# Mutations in a nanobody designed against a thioredoxin domain protein

The starting design was a nanobody (VHH) modelled against thioredoxin domain-containing protein C21C3.12c from Schizosaccharomyces. All structures and binding outcomes described here were computed, not measured.

Target sequence: MLLPLKESLESTLANVAKNETLFVAYLASVDPRTKQPWCPTVRAALPLFNNAFNSSKKLNVVHVYVGNMPQWKTPHNEFRVKFGISAVPTLGKYTRDAQGNLKTSLLVDYDCLDANKFSKFIDI

Starting nanobody: QLQLVESGGGLVQAGGSMRLSCAASRNDDVYIDGWHRQAPGKQRELVAKIMIVRTDYADSVKGRFTISRDNTKNTVYLQMNSLKVEDTAVYYCAAPDFSDPDDYWGQGTQVTVSS

Computed backbone of the complex, before any changes:
């Protein structure tokens, strides 16, 4: 199950421990009129994310909403500026290297829909 | 009025090192996100960008420059090693205004590398 974020994303990433892997799903926010995320690619990816992460107890995943479409379009969007996100959906993989530095890998946009790329990305 | 303040520039010989600092004039909720530079007769270019998840560098400075943040002071640094004459420029730090499309910019600090 994609779990909601309980604290700031910055604080969540700061708490990733050595030998821990955390996934973050960056999603289009839900449009209140349709009750669906505004991005079609996000809508297509959510069943794949849910299926994979609900069936594995080893995989730690949280999700965040990046904003509605106008908020996402601005280059000053917080997730673009602070977390280097360029498209939704994006699945981030976060670990610590031997020096304790945060290591980042991203599966971006339509790559989240590619079964081979997705399976390899979450294979920890 | 919020202003970004650069410090640490000056004159240095080629091969030398220099450290620039950038801080906000008020302790507001501002995220200083990088350093840019403008050499005489050239357009302003990105030098280094700092995000929570990674740092990015212009190809011309990789391996010589390091961007870092002191989280307790909301201060961003640029450590410049193995300086070249080509690094001579006015260096600016920048921060996005999350409520406005315009960025905040500092006034700049001159770095001059002599041979």
């Amino acid at each position: 199950m994609l779990l909601p974020l309980k604290e700031s994303l910055e604080s969540t990433l700061a708490n990733v421990a050595k030998n821990e892997t955390l996934f973050v799903a960056y999603l289009a926010s839900v449009d209140p009129r349709t009750k669906q995320p505004w991005c079609p690619t996000v809508r297509a990816a959510l069943p794949l994310f849910n299926n994979a992460f609900n069936s594995s107890k080893k995989l730690n995943v949280v999700h965040v909403y990046v904003g509605n479409m106008p908020q996402w379009k601005t280059p000053h969007n917080e997730f673009r500026v602070k977390f280097g996100i360029s498209a939704v959906p994006t699945l981030g993989k976060y670990t610590r290297d031997a020096q304790g530095n945060l290591k980042t890998s991203l599966l971006v946009d339509y790559d989240c829909l590619d079964a081979n790329k997705f399976s390899k990305f979450i294979d920890i | 009025q919020l202003q970004l303040v650069e410090s640490g520039g000056g004159l240095v010989q080629a091969g030398g090192s220099m450290r620039l600092s950038c801080a906000a004039s008020r302790n507001d909720d501002v995220y200083i996100d990088g350093w840019h530079r403008q050499a005489p007769g050239k357009q302003r270019e990105l030098v280094a960008k700092i995000m929570i998840v990674r740092t990015d560098y212009a190809d011309s400075v990789k391996g010589r420059f390091t961007i870092s943040r002191d989280n307790t002071k909301n201060t961003v640094y640029l450590q410049m090693n193995s300086l070249k004459v080509e690094d001579t420029a006015v260096y600016y730090c920048a921060a996005p205004d999350f409520s406005d499309p315009d960025d905040y910019w500092g006034q700049g600090t001159q770095v001059t590398v002599s041979s």

Residues are numbered sequentially along each chain, not by an antibody scheme.

The nanobody sat over a helical stretch of the target containing E78, V81, K82 and F83. Its CDR1 placed Y31 against this stretch, while CDR2 contributed M51, I52 and V53 and also reached target E10 and the strand residues Y94 and T104. In CDR3, P96 and F98 rested on the helical stretch and on target H76, a loop residue that also formed hydrogen bonds with binder D97, D100, P101 and D103.

## Variant 1: M51K

With M51K, predicted binding weakened sharply. In CDR2, the methionine had lain against target K82, whereas the lysine variant could not be placed reliably on the target. Setting one positive charge beside another may have compounded the loss of hydrophobic packing. The starting design remained the running best.

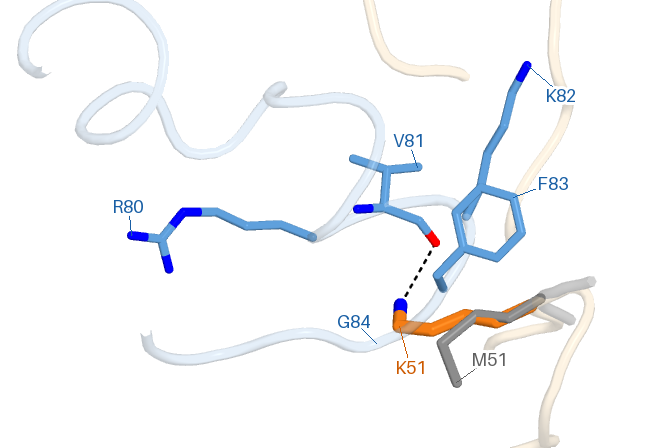
M51K near target V81, K82 and F83, with the old side chain in gray, the new one in orange and target residues in blue. The close-ups each come from a single predicted structure, whose polar contacts are dashed; a bond that most other predictions lack is treated as absent in the text.

## Variant 2: M51G

The M51G mutation greatly reduced predicted affinity for the target and was dropped. Glycine removed the side chain that had met target K82, and no dependable binding arrangement emerged. Since glycine adds no charge, lost packing or a more flexible CDR2 backbone was the likelier cause.

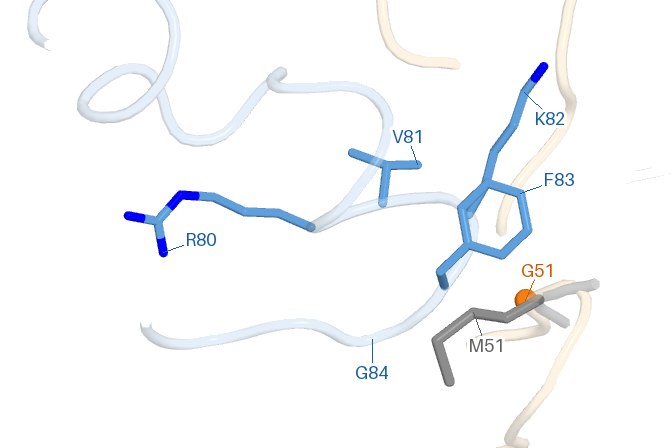
M51G beside the target segment from R80 to G84.

## Variant 3: M51E

Modelled binding went down steeply with M51E, so methionine stayed. Glutamate might in principle have formed a salt bridge with target K82, but the complex became uncertain. This suggested that the position needed nonpolar contact with the lysine's hydrocarbon stem more than a charge to match its tip.

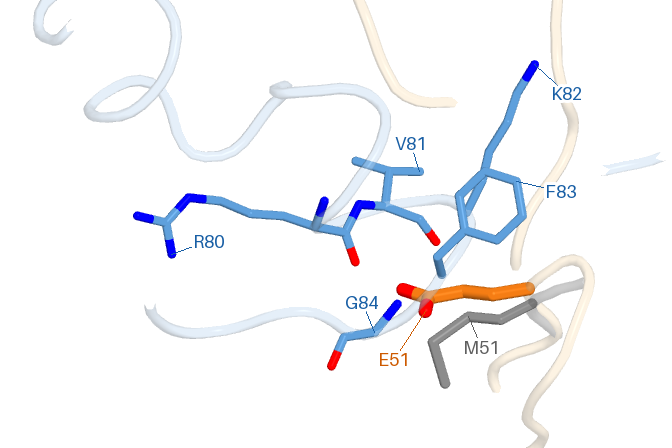
M51E laid onto the earlier design's pose, with target R80 to G84.

## Variant 4: Y31Q

Variant Y31Q showed a large loss of predicted affinity and was set aside. The CDR1 tyrosine had covered target V81 and K82; with glutamine, the nanobody had no well-defined placement. A flexible polar amide was probably a poor substitute for the broad face of an aromatic ring.

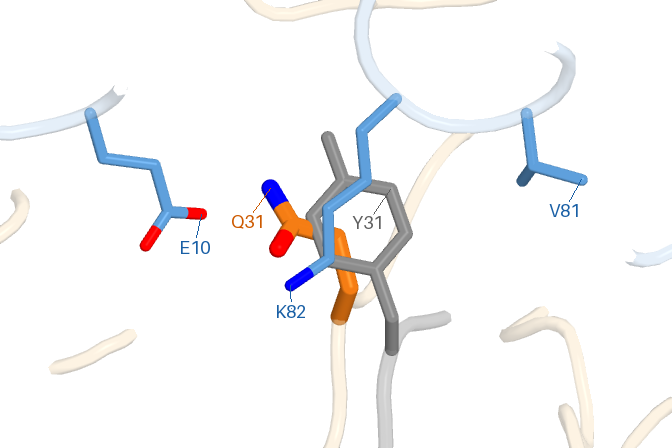
Y31Q with target E10, V81 and K82.

## Variant 5: V53S

With V53S, computed binding became much weaker, leaving the running best unchanged. This CDR2 valine had nestled against target F83 and Y94 and made a backbone hydrogen bond to T104. The variant's contacts could not be assigned with confidence, but small, polar serine would be expected to suit that aromatic patch poorly.

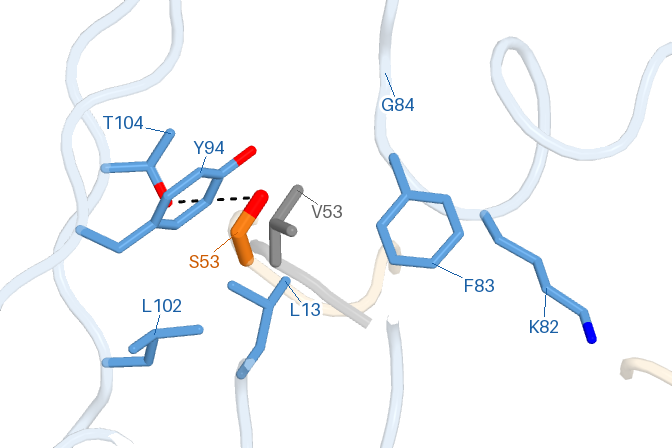
V53S among target F83, Y94, L102 and T104.

## Variant 6: R54M

The R54M mutation reduced predicted affinity and was not kept. The CDR2 arginine had only grazed target G84 and L106, yet the methionine variant lacked a reliable docking position. Those light contacts did not explain the loss.

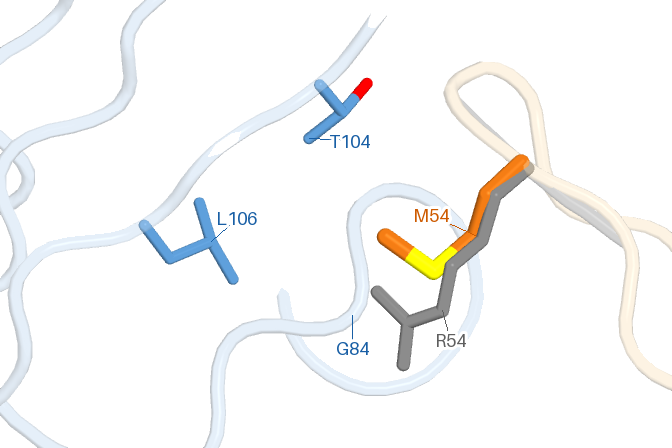
R54M near target G84, T104 and L106.

## Variant 7: M51D

Predicted binding fell far below that of the running best with M51D. Short, charged aspartate replaced the methionine lying on target K82, and the binding geometry became uncertain. Positive charge, negative charge and removal of the side chain had all fared badly, which pointed to methionine's long nonpolar chain as the useful feature.

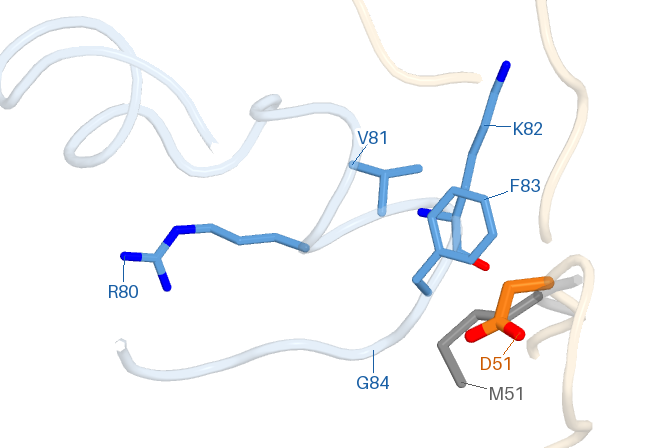
M51D superimposed on the earlier design's pose, beside target R80 to G84.

## Variant 8: I52H

Variant I52H suffered a large loss of predicted affinity, and the starting design stayed ahead. The CDR2 isoleucine had fitted against target E10, K82 and F83, with its backbone hydrogen-bonded to that of K82. Histidine gave no trustworthy arrangement. Its flat, polar ring may have fitted badly enough to disturb the backbone pairing too.

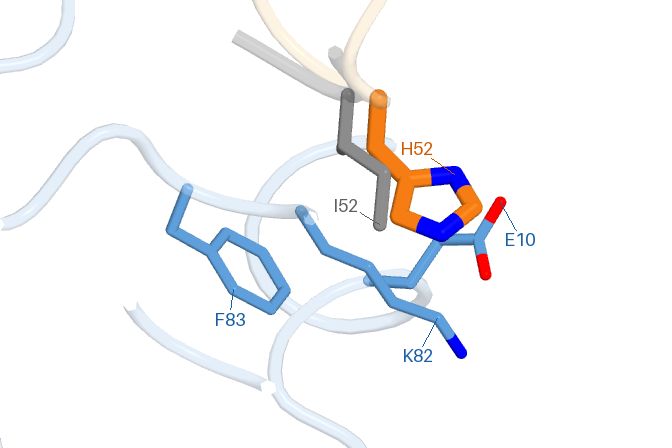
I52H laid onto the earlier design's pose, with target E10, K82 and F83.

## Variant 9: Y31F

With Y31F, predicted binding improved, and this variant became the running best. Phenylalanine covered target V81 and K82, as tyrosine had. Taken with Y31Q, the result suggested that the ring supplied the useful contact. The hydroxyl may have been a liability, since burying a polar group without a partner costs energy.

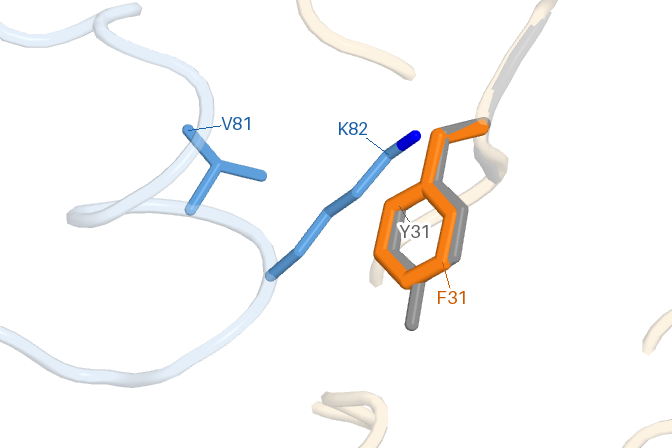
Y31F against target V81 and K82.

## Variant 10: M51G

The M51G mutation, now made alongside F31, greatly reduced predicted affinity and was discarded. Removing the side chain that touched target K82 again left the complex poorly defined. The change in CDR1 apparently could not compensate for it.

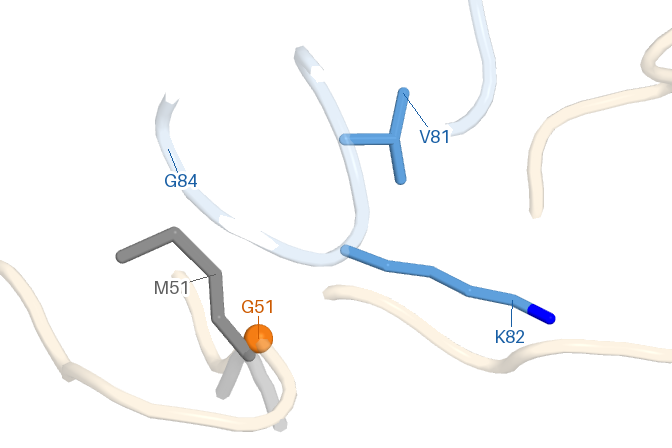
M51G with target V81, K82 and G84.

## Variant 11: F98V

Modelled binding stayed roughly level with F98V. The CDR3 phenylalanine had spanned target H76, E78, V81 and K82, whereas valine merely brushed H76. Elsewhere, binder V53 gained packing against target L102, which may have offset the loss. The running best kept F98.

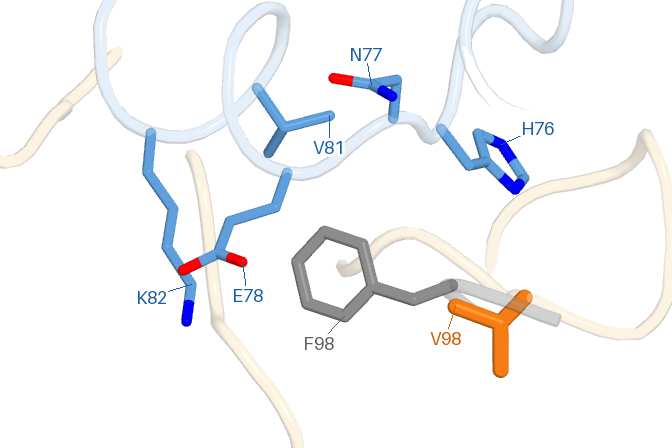
F98V near target H76, E78, V81 and K82.

## Variant 12: D102E

Variant D102E was about equal to the running best in predicted affinity and was not adopted. Both acidic residues made only glancing contact from CDR3 to target H76. Lengthening the side chain while keeping its charge seemed to matter little.

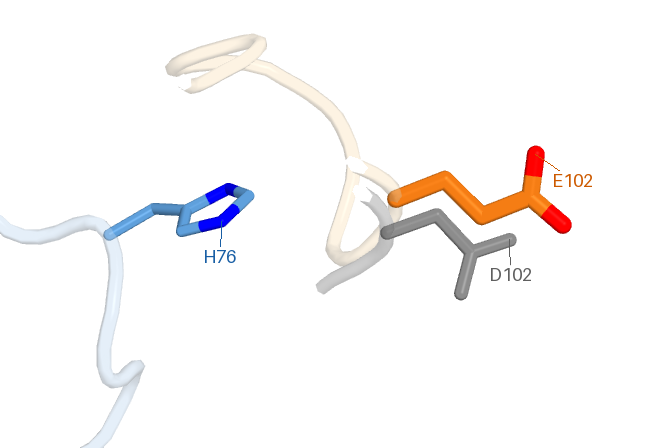
D102E beside target H76.

## Variant 13: D102K

With D102K, computed binding strengthened, and K102 joined F31 in the running best. Where aspartate had scarcely reached target H76, lysine made a backbone hydrogen bond to it. Because glutamate had changed little, the charge reversal may have helped by easing repulsion within the aspartate-rich CDR3 and letting the loop settle.

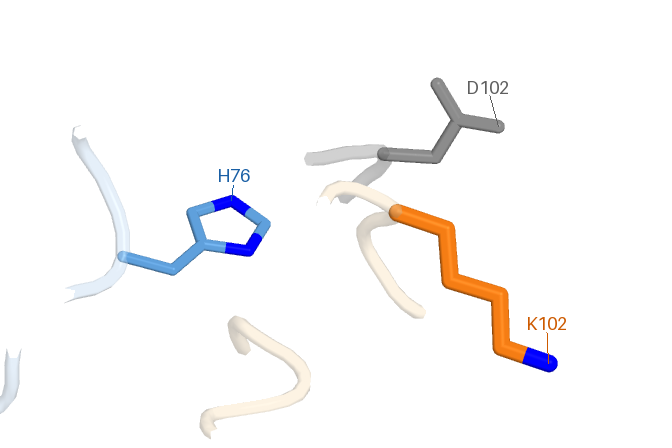
D102K beside target H76.

## Variant 14: I52V

The I52V mutation was about neutral for predicted affinity, so I52 was retained. Valine preserved the packing against target E10, K82 and F83 and the backbone pairing with K82. Unlike histidine, both valine and isoleucine are nonpolar and beta-branched, which appeared to matter more than their difference in length.

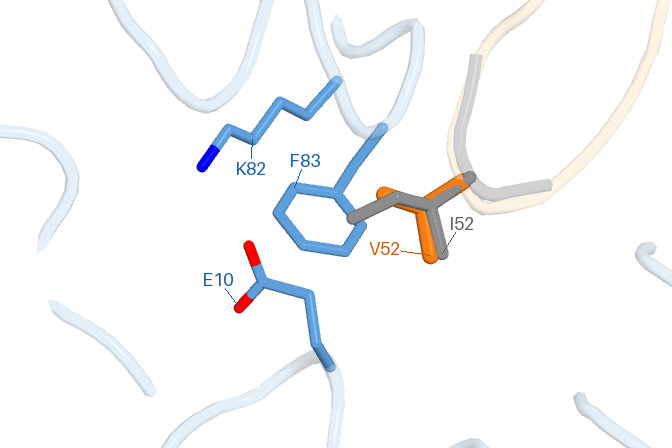
I52V with target E10, K82 and F83.

## Variant 15: P96V

Predicted binding went up markedly with P96V, which was carried forward with F31 and K102. Valine rested on target H76 and V81 as proline had, but other CDR3 contacts shifted: binder P101 gained packing against H76, while binder D97 lost its backbone hydrogen bond to that residue. Releasing proline's backbone constraint may have allowed a better fit for the whole loop.

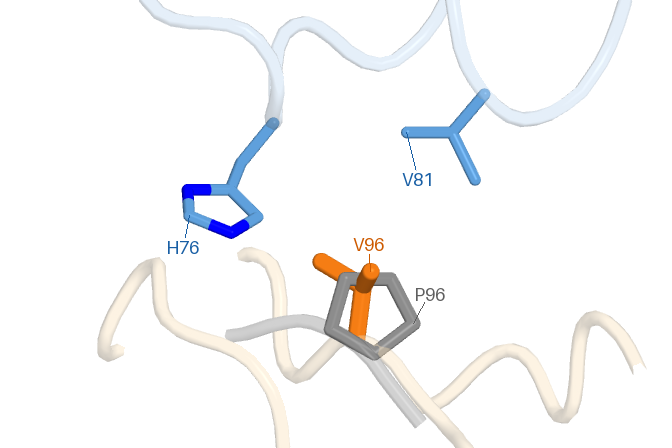
P96V against target H76 and V81.

## Variant 16: F98S

Variant F98S lost predicted affinity and was not kept. In the running best, the ring lay against target E78, V81 and K82; serine made no lasting contact. Valine had been tolerated in an earlier background, so nonpolar character may have mattered more than the ring itself, although the intervening CDR3 mutations clouded the comparison.

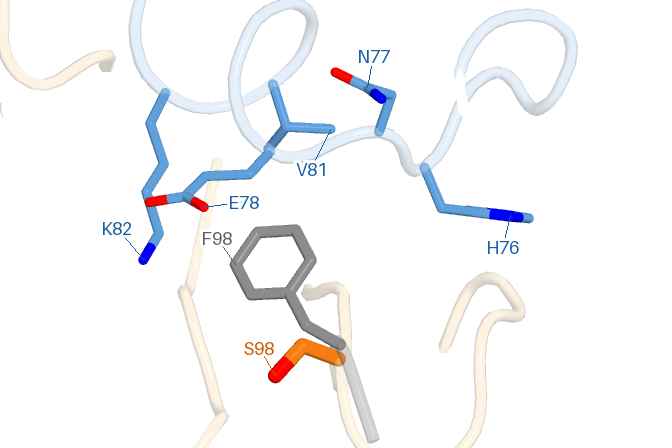
F98S near target H76, E78, V81 and K82.

## Variant 17: D103H

With D103H, modelled binding weakened, and the running best kept D103. This CDR3 aspartate had hydrogen-bonded to target H76, whereas histidine simply leaned against it. Packing was apparently worth less here than a charged hydrogen-bond acceptor.

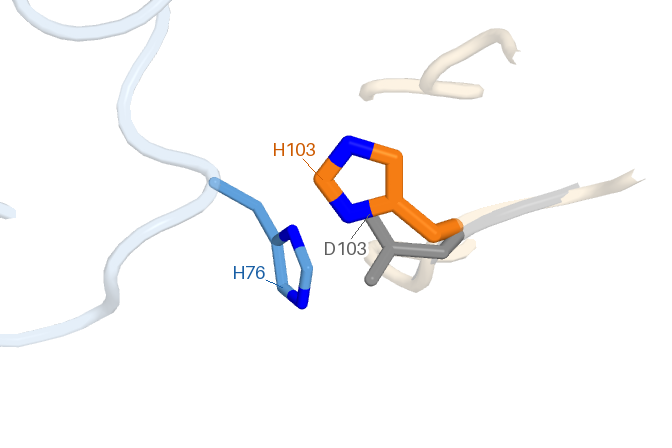
D103H beside target H76.

## The resulting design and the target's preferences

The best design overall was variant 15, which combined Y31F, P96V and D102K. It was predicted to bind far better than the start, with a confidently modelled interface.

Final nanobody: QLQLVESGGGLVQAGGSMRLSCAASRNDDVFIDGWHRQAPGKQRELVAKIMIVRTDYADSVKGRFTISRDNTKNTVYLQMNSLKVEDTAVYYCAAVDFSDPKDYWGQGTQVTVSS

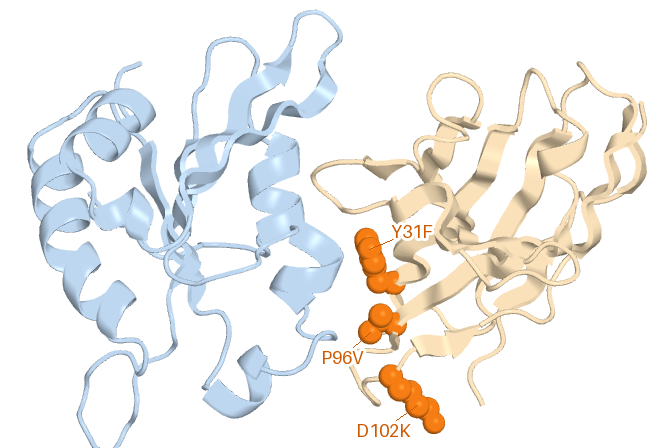
The whole final complex, with the target in pale blue, the binder in pale orange and the side chains that differ from the start as orange spheres.

The predictions favored nonpolar coverage of target V81, K82 and F83. On the binder, that meant an aromatic ring at 31, preferably phenylalanine, methionine at 51, and isoleucine or valine at 52, where the backbone paired with target K82. Valine at 53 extended this surface to target Y94 and L102.

Around target H76 and the adjoining helix, they favored valine over proline at binder position 96, a nonpolar residue at 98 and a hydrogen-bonding aspartate at 103, with P101 adding packing. Lysine was preferred to an acidic residue at 102, although its hydrogen bond was not among the final design's contacts.

The changes to avoid, on these predictions, were charge or glycine at 51, polar replacements for the packing side chains at 31, 52, 53 and 98, methionine for R54, and histidine for D103. Despite its charge, target K82 appeared best treated as a surface to pack against.